# Mutating a nanobody against a staphylococcal NUDIX protein

The target is a NUDIX domain-containing protein from Staphylococcus, possibly a single domain of it: MQKTNLIPIFDRNFKNILMCKRINPPFKNMYNLIGGKVEESESLKSSVYREMLEEISLTCDDVILHPIMDITYYQDKQQIYVYSGILNKNYIPPANYEQSLYWIDLQSNFNDLDIFAGNGNLYHILKQSSYILKGV

The starting nanobody, numbered sequentially rather than by an antibody scheme, is: EVQLVESGGGVVQPGGSLRLSCAASGFTFSIYRMSWVRQAPGKGPEWVSSINHRGSNTMYADSVKGRFTISRDNSKNTLYLQMNSLRPEDTALYYCAKDNGFSNDWTRSSQGTLVTVSS

Folding the sequences together gives this model.
Amino acid sequence: MQKTNLIPIFDRNFKNILMCKRINPPFKNMYNLIGGKVEESESLKSSVYREMLEEISLTCDDVILHPIMDITYYQDKQQIYVYSGILNKNYIPPANYEQSLYWIDLQSNFNDLDIFAGNGNLYHILKQSSYILKGV
Amino acid sequence: EVQLVESGGGVVQPGGSLRLSCAASGFTFSIYRMSWVRQAPGKGPEWVSSINHRGSNTMYADSVKGRFTISRDNSKNTLYLQMNSLRPEDTALYYCAKDNGFSNDWTRSSQGTLVTVSS
């Protein structure tokens, strides 16, 4: 079972979600959440902060990540751990970054399988993340 | 378990045609983007073409645009690649790829199908 993480990060006003646009084939131009593989020597918590630092240059001083849910894709032999948080500052994604980062309006149709990764699960992940984060 | 089984490869002269098939099982085919990828001997994988879940939106690498056509039949869980006007540089192992949901990797559980275009 491959362990991966996903890291939904909301802006200060809870109006937008930070996403990256896939730059490589075969699924180029789809929007995805930040995340990556959990390394064998690291905890789930340290993996999400490492990925956040590596991909978007943010730390625990900028956002506190809370565990949200885990998802098992038995057909893909994959387990996904979702940690989410709200930024404590304004963040402007770097314009010249190799992976293109965008603030995506939460009013978007996250069930559009031509635009968004996750095969329809993205909407549910964002809804659950919003629910839990509003209770903290 | 995800399984993807390619067929339809073979040896063909330049200018010829082949139709590749990819039979899919172990997942809900109709909600996944699918791609064709090829790998020539001694080279890394090269993306060839992609198709959205319903078959209404397709994309092609510049090297195959106008010659290759991707399609799918969701009732048969099958992906196709019609290859026309084949050239020696199209010689490669061809395999289909499934969108992995949230990762940039794809599931590959197949040996692919070999296409040889010999002059």

All structures and outcomes described here are computed predictions, and none has been checked by experiment.

## Variant 1: R33E

Binder R33, at the end of the first complementarity-determining region (CDR1), rests against target F27 and M30. Replacing it with glutamate is predicted to impair binding, so the starting sequence remains the working design.

The variant has no reliable modelled pose, so its contacts are unknown. Arginine's long chain and flat tip can lie along aromatic and sulfur-containing side chains, and a shorter, negatively charged glutamate probably suits that surface less well.

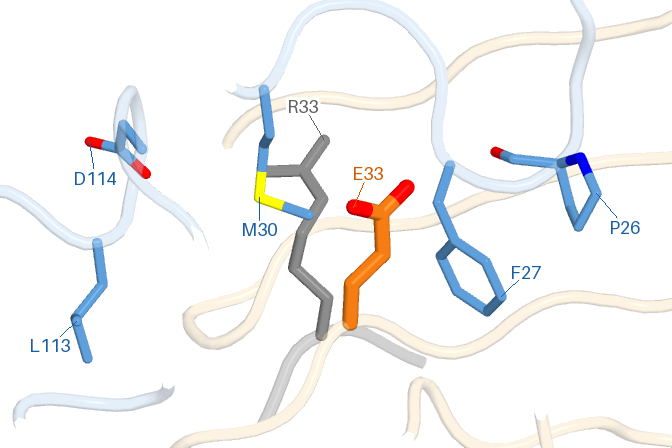
R33E is shown near target F27, M30 and D114, with the old side chain in gray, the new one in orange and target residues in blue. In every panel, a dashed line is a polar contact in that particular model; the text goes by what most predictions agree on, which may be fewer bonds.

## Variant 2: R33Y, N104G and D105F

Tyrosine replaces binder R33 beside target F27 and M30, and two CDR3 residues also change. N104 leans on and hydrogen-bonds to target R22, while D105 forms a salt bridge with target K37. This variant is predicted to bind more weakly and is set aside.

Its placement on the target is uncertain. Removing the side chains behind those polar interactions is a plausible cost, but it cannot be separated from the loss of binder R33.

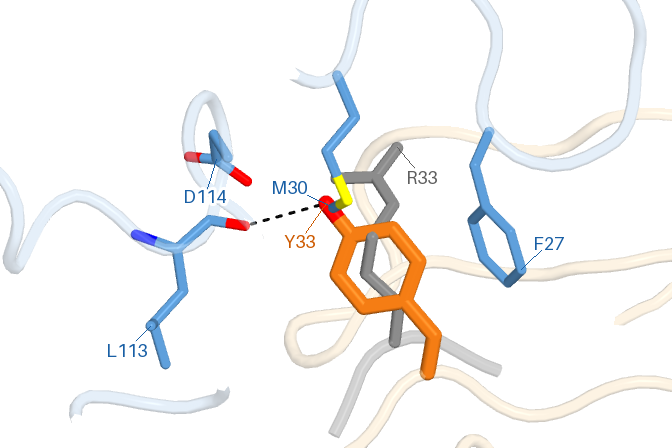
R33Y is shown with target F27, M30, L113 and D114.

## Variant 3: Y32E

In CDR1, binder Y32 lies against target N119. With glutamate here, predicted binding is essentially unchanged, and the working design keeps its tyrosine.

E32 makes a hydrogen bond to target N119, which may simply offset the lost ring contact. A new hydrogen bond need not be a net gain, because both partners give up interactions with water to form it.

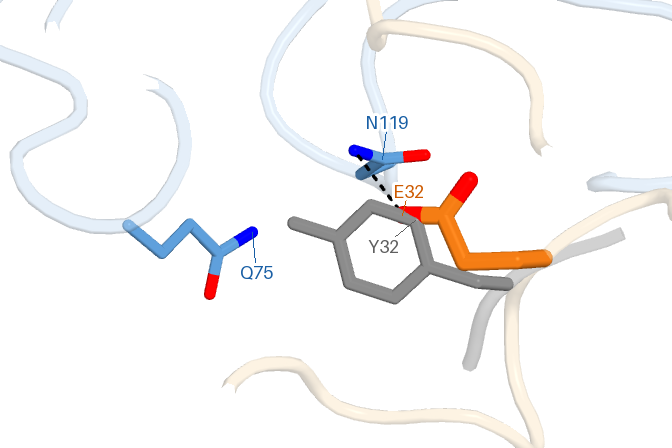
Y32E appears beside target Q75 and N119.

## Variant 4: G26H, R33F and F102I

Binder G26 only grazes target Q75, and R33 meets target F27 and M30. F102, in CDR3, nestles among target L6, A117, G118 and the helical residues N121, L122 and I125, with its backbone hydrogen-bonded to target N32. Together, the three mutations are predicted to impair binding severely, and none is kept.

No dependable pose emerges. Isoleucine may be unable to fill the largely nonpolar site that the phenyl ring occupies, although the other two mutations could contribute.

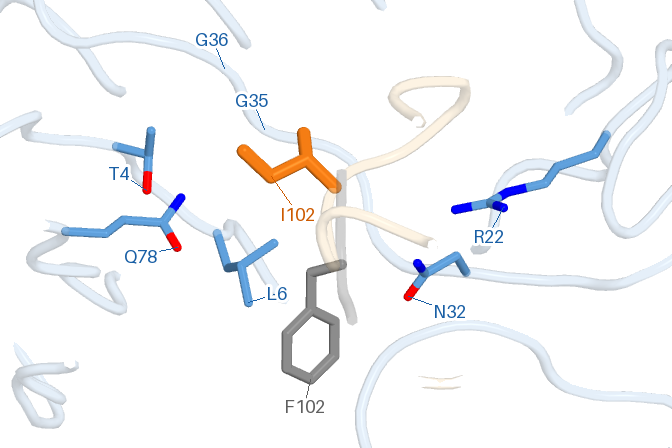
F102I is drawn with target residues including L6, R22, N32 and Q78.

## Variant 5: Y32P

Proline now replaces binder Y32, removing the ring that rests on target N119. The variant is predicted to bind more tightly and becomes the working design.

P32 itself hardly reaches target N119, but the backbone of binder D99 gains a hydrogen bond to that residue. The benefit is therefore probably indirect: proline may restrain CDR1 or leave room for CDR3 to settle against the target. Along with Y32E, this suggests that the tyrosine ring is dispensable.

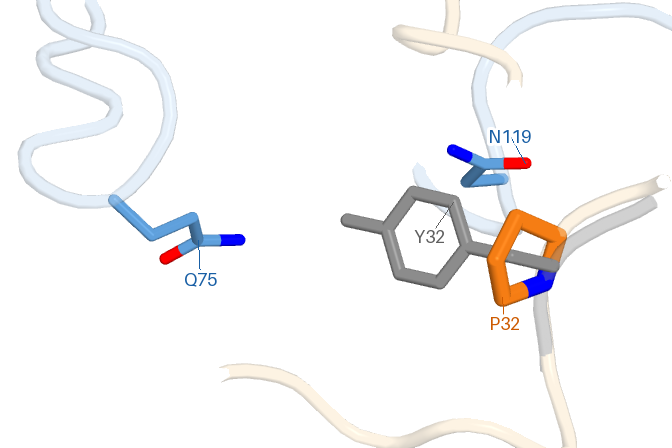
Y32P is shown next to target Q75 and N119.

## Variant 6: N100K

Binder N100, in CDR3, makes only glancing contact with target D76, Q78 and N119. Lysine here is predicted to improve binding, so N100K joins Y32P in the working design.

K100 lies against target D76, where its reach and positive charge plausibly suit the acidic side chain. The surrounding loop also adjusts. Binder S103 and T107 gain hydrogen bonds to target Q78 and D76, respectively, and binder G101 recovers a backbone bond to target G118 seen in the starting design. Meanwhile, target R22 loses its salt bridge with binder D99 and its bonds to the backbone of binder G101 and S103. The outcome likely reflects this whole exchange.

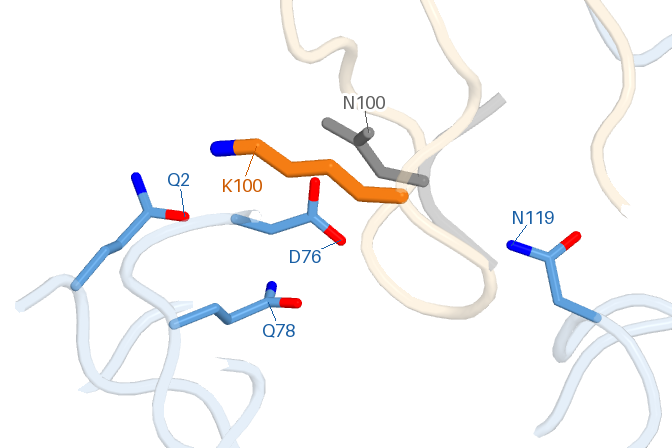
N100K is shown with target Q2, D76, Q78 and N119.

## Variant 7: F102V

Valine replaces binder F102, which in the working design contacts target L6, I80, A117, G118, N121, L122 and I125. The result is predicted to bind far more weakly, and phenylalanine stays.

V102 keeps the backbone hydrogen bond to target N32 and still touches target L6, I80 and G118, but it loses A117 and the helix. Binder G101 also loses its bond to target G118, and restored interactions with target R22 do not compensate. This single mutation isolates the position: a hydrophobic side chain apparently must also be large enough to span the site.

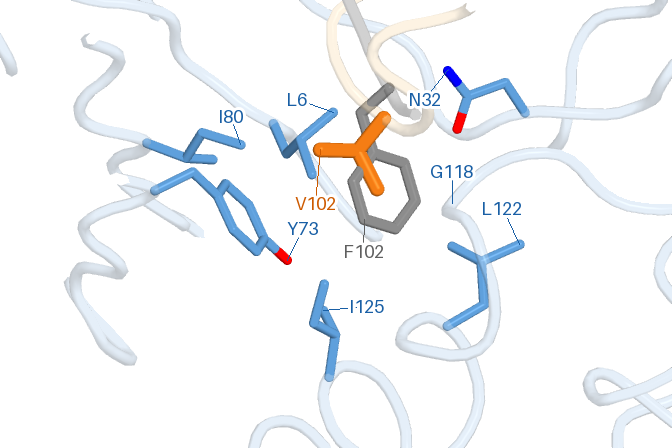
F102V is drawn among target L6, N32, I80, G118, L122 and I125.

## Variant 8: S56N

Binder S56, in CDR2, has no persistent contact with the target. Asparagine makes no appreciable difference to predicted binding and is not adopted.

N56 finds no lasting partner either. Exchanging small polar residues away from the contact surface probably leaves little to gain or lose.

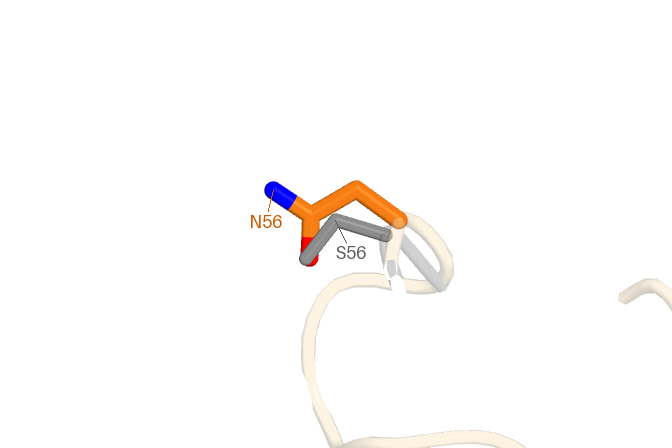
S56N is shown with no target residue near enough to draw.

## Variant 9: G101H

Binder G101 has no side chain and meets target G118 through a hydrogen bond between their backbones. Introducing histidine is predicted to impair binding, so the working design is unchanged.

H101 presses against target Y73 and N119, hydrogen-bonds to target D76 and bonds through its backbone to target Q78. However, the bonds from binder D99 to target N119 and from binder S103 to target Q78 disappear. Accommodating a rigid, polar ring may cost the loop more than the new contacts return.

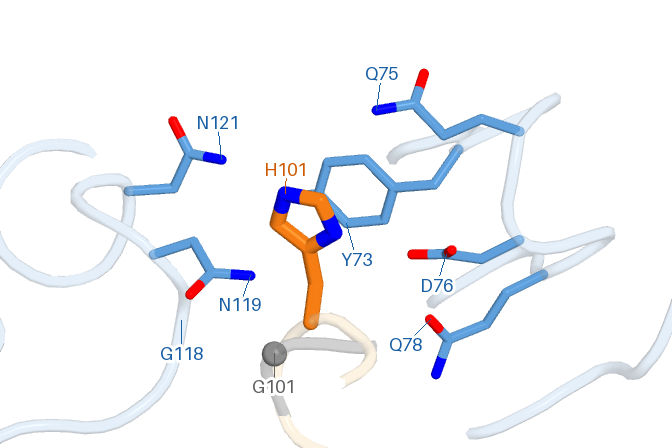
G101H appears with target Y73, D76, Q78, G118 and N119.

## Variant 10: R54K, G101K and N104Y

Binder R54, in CDR2, forms a salt bridge with target D114. G101 bonds to the backbone of target G118, and N104 rests on target R22 and F27. Mutating all three is predicted to impair binding greatly, and the variant is dropped.

The nanobody cannot be placed with confidence, so contacts offer no explanation. One possibility is that lysine at position 101 brings a charge into a partly enclosed spot, but no mutation here is tested alone.

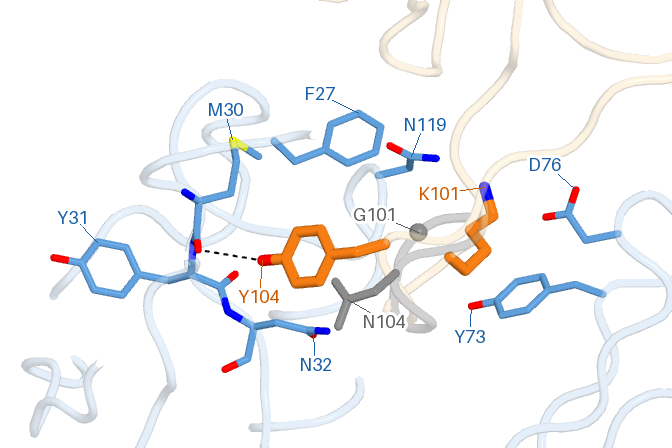
N104Y and G101K are shown with target F27, M30, Y73, D76 and N119.

## Variant 11: I31N, R33E and W106Y

Binder I31 touches target N119, R33 lies on target F27 and M30, and W106 sits against target P26 and F27. The triple variant is predicted to bind much more weakly and is not carried forward.

Again, there is no trustworthy pose. R33E was already unfavorable alone in the starting design. A more polar residue at 31 and a smaller ring at 106 may remove further nonpolar contact.

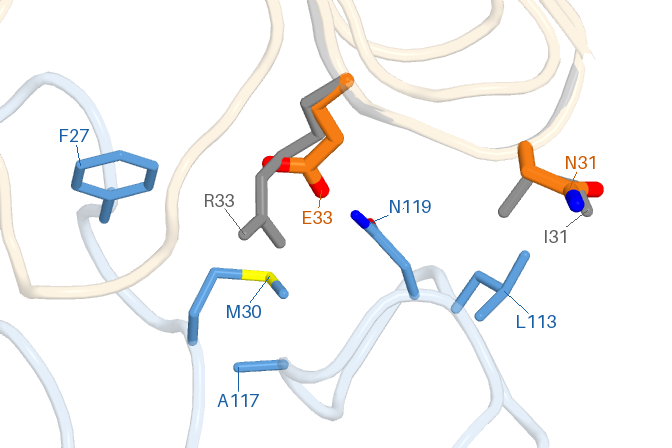
R33E and I31N are shown near target F27, M30 and N119, with the variant laid onto the earlier design's pose.

## Variant 12: P32Y, N104G and D105K

Binder P32, which just brushes target N119, reverts to tyrosine. N104 gives up the side chain lying on target R22 and F27, and D105, now in marginal contact with target F27, reverses its charge. These mutations are predicted to impair binding sharply, and all are discarded.

Y32 touches target N119 and hydrogen-bonds to target Q75, the G104 backbone bonds to target R22, and K105 has no steady partner. Binder D99 and G101 lose their backbone bonds to target N119 and G118. The D99 loss fits the proposed indirect role of proline, though a flexible glycine or the charge reversal could also unsettle CDR3.

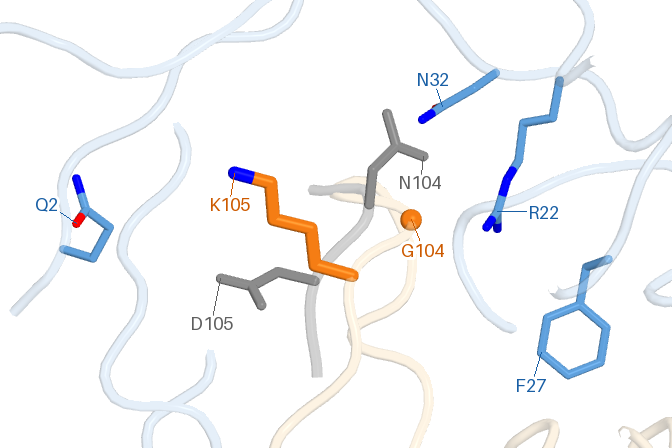
N104G and D105K are drawn with target Q2, R22, F27 and N32.

## Variant 13: D99Q

Binder D99 rests against target F27 while its backbone bonds to target N119. With glutamine here, the nanobody is predicted to bind more weakly, so aspartate is retained.

Q99 reaches target M30 as well as F27, but binder S103 loses its hydrogen bond to target Q78. The longer, neutral side chain may shift CDR3 enough to outweigh its added contact.

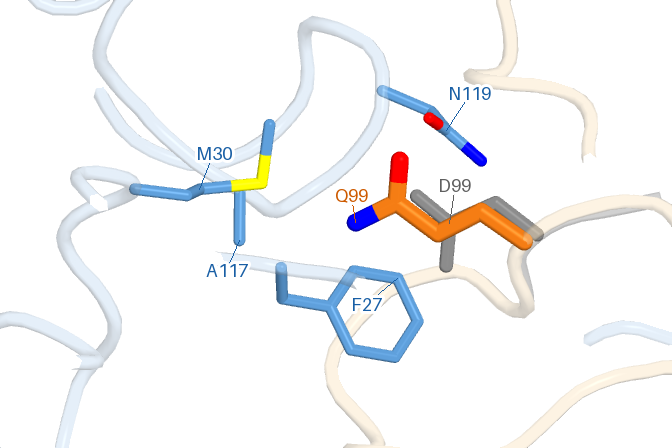
D99Q is shown beside target F27, M30, A117 and N119.

## Variant 14: I51V, M59D and G101L

Binder I51 has no stable target contact. M59, on the strand after the CDR2 loop, touches target P26 and K28, and G101 has its backbone bond to target G118. The combination is predicted to improve binding, and all three mutations enter the working design.

V51 still makes no steady contact, D59 forms a salt bridge with target K28, and L101 fits against target Y73, I80, G118 and N119. Binder K100 gains contact with target Q78 and binder W106 exchanges target F27 for P25, while the backbone bond from binder D99 to target N119 is lost.

Both charge pairing at 59 and nonpolar filling at 101 are plausible gains, but neither can take the credit alone. The histidine result evidently does not mean that position 101 only has room for glycine.

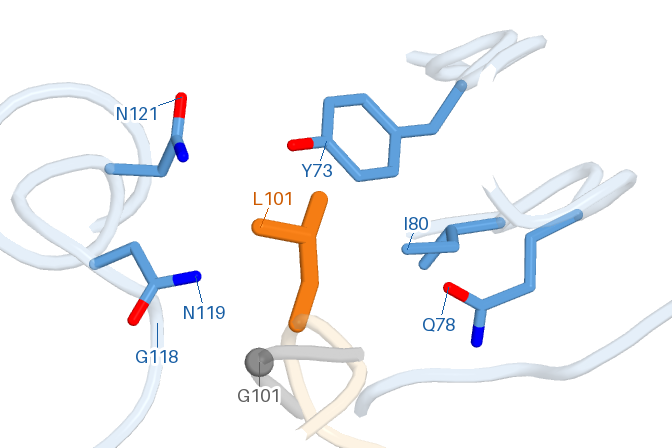
G101L is drawn among target Y73, I80, G118 and N119.

## Variant 15: I31V, L101I and D105N

Binder I31 contacts target N119, L101 lies against target Y73, I80, G118 and N119, and D105 only skims target Q2, P26 and K37. These three conservative mutations are predicted to impair binding, and the working design stands.

V31 still touches target N119, and N105 has no lasting contact. I101 meets target Y73, G118 and N121 and makes backbone bonds to target D76 and Q78, but no longer reaches I80. The salt bridge from binder D59 to target K28 disappears, as do the contacts of binder K100 and S103 with target Q78. Isoleucine branches closer to the backbone than leucine and may reposition the loop, although its effect is not isolated.

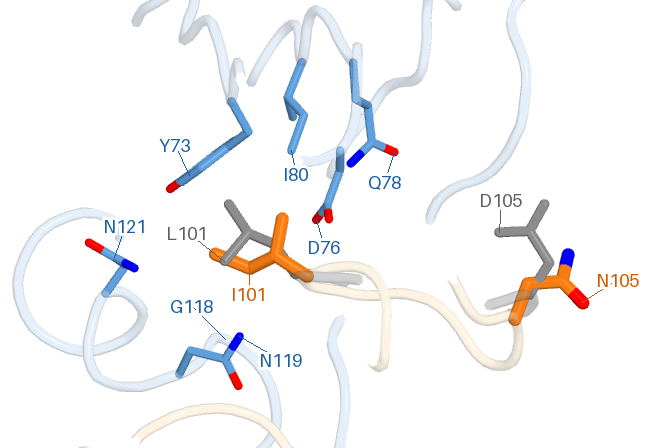
L101I and D105N appear with target Y73, D76, Q78, I80 and N121.

## The final design

The best design overall is variant 14, carrying Y32P, I51V, M59D, N100K and G101L. It is predicted to bind far more tightly than the starting nanobody, and its modelled interface is of moderate confidence.

Its sequence is: EVQLVESGGGVVQPGGSLRLSCAASGFTFSIPRMSWVRQAPGKGPEWVSSVNHRGSNTDYADSVKGRFTISRDNSKNTLYLQMNSLRPEDTALYYCAKDKLFSNDWTRSSQGTLVTVSS

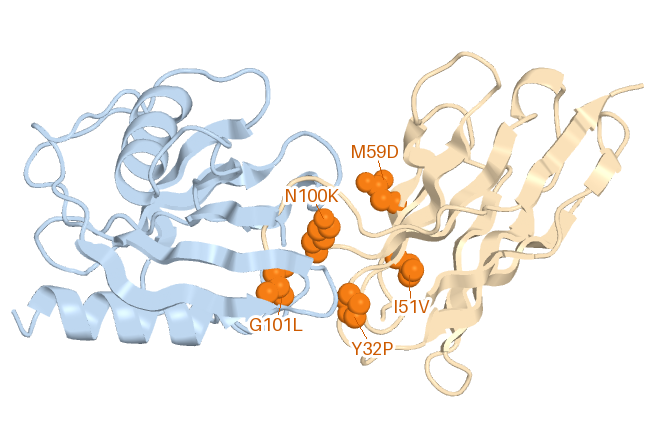
The whole final complex is shown with the target in pale blue, the binder in pale orange and the side chains that differ from the start as orange spheres.

## What this target wants from a binder

The predictions favor an interface centered on CDR3. The clearest preference is for a large hydrophobic side chain at binder position 102, where phenylalanine spans from target L6 to the helix bearing L122 and I125. Beside it, the favored design has leucine at 101 against target Y73 and I80, lysine at 100 beside target D76, and the short aspartate at 99 against target F27. In CDR1, the predictions prefer proline at 32 and arginine at 33, the latter against target M30.

Around this center, binder R54, D59 and K98 pair with the opposite charges of target D114, K28 and D76, respectively. Binder W106 covers target P25 and P26, and binder S103 hydrogen-bonds to target Q78. Support for these residues, as for binder L101, comes from modelled contacts or combined mutations rather than isolated tests.

The predictions disfavor shrinking binder F102, putting glutamate at 33, histidine at 101 or glutamine at 99. Every combination that replaces binder R33 or N104 also fares worse. Above all, they favor preserving the reach of F102 and weighing each new contact against what the rest of the loop gives up.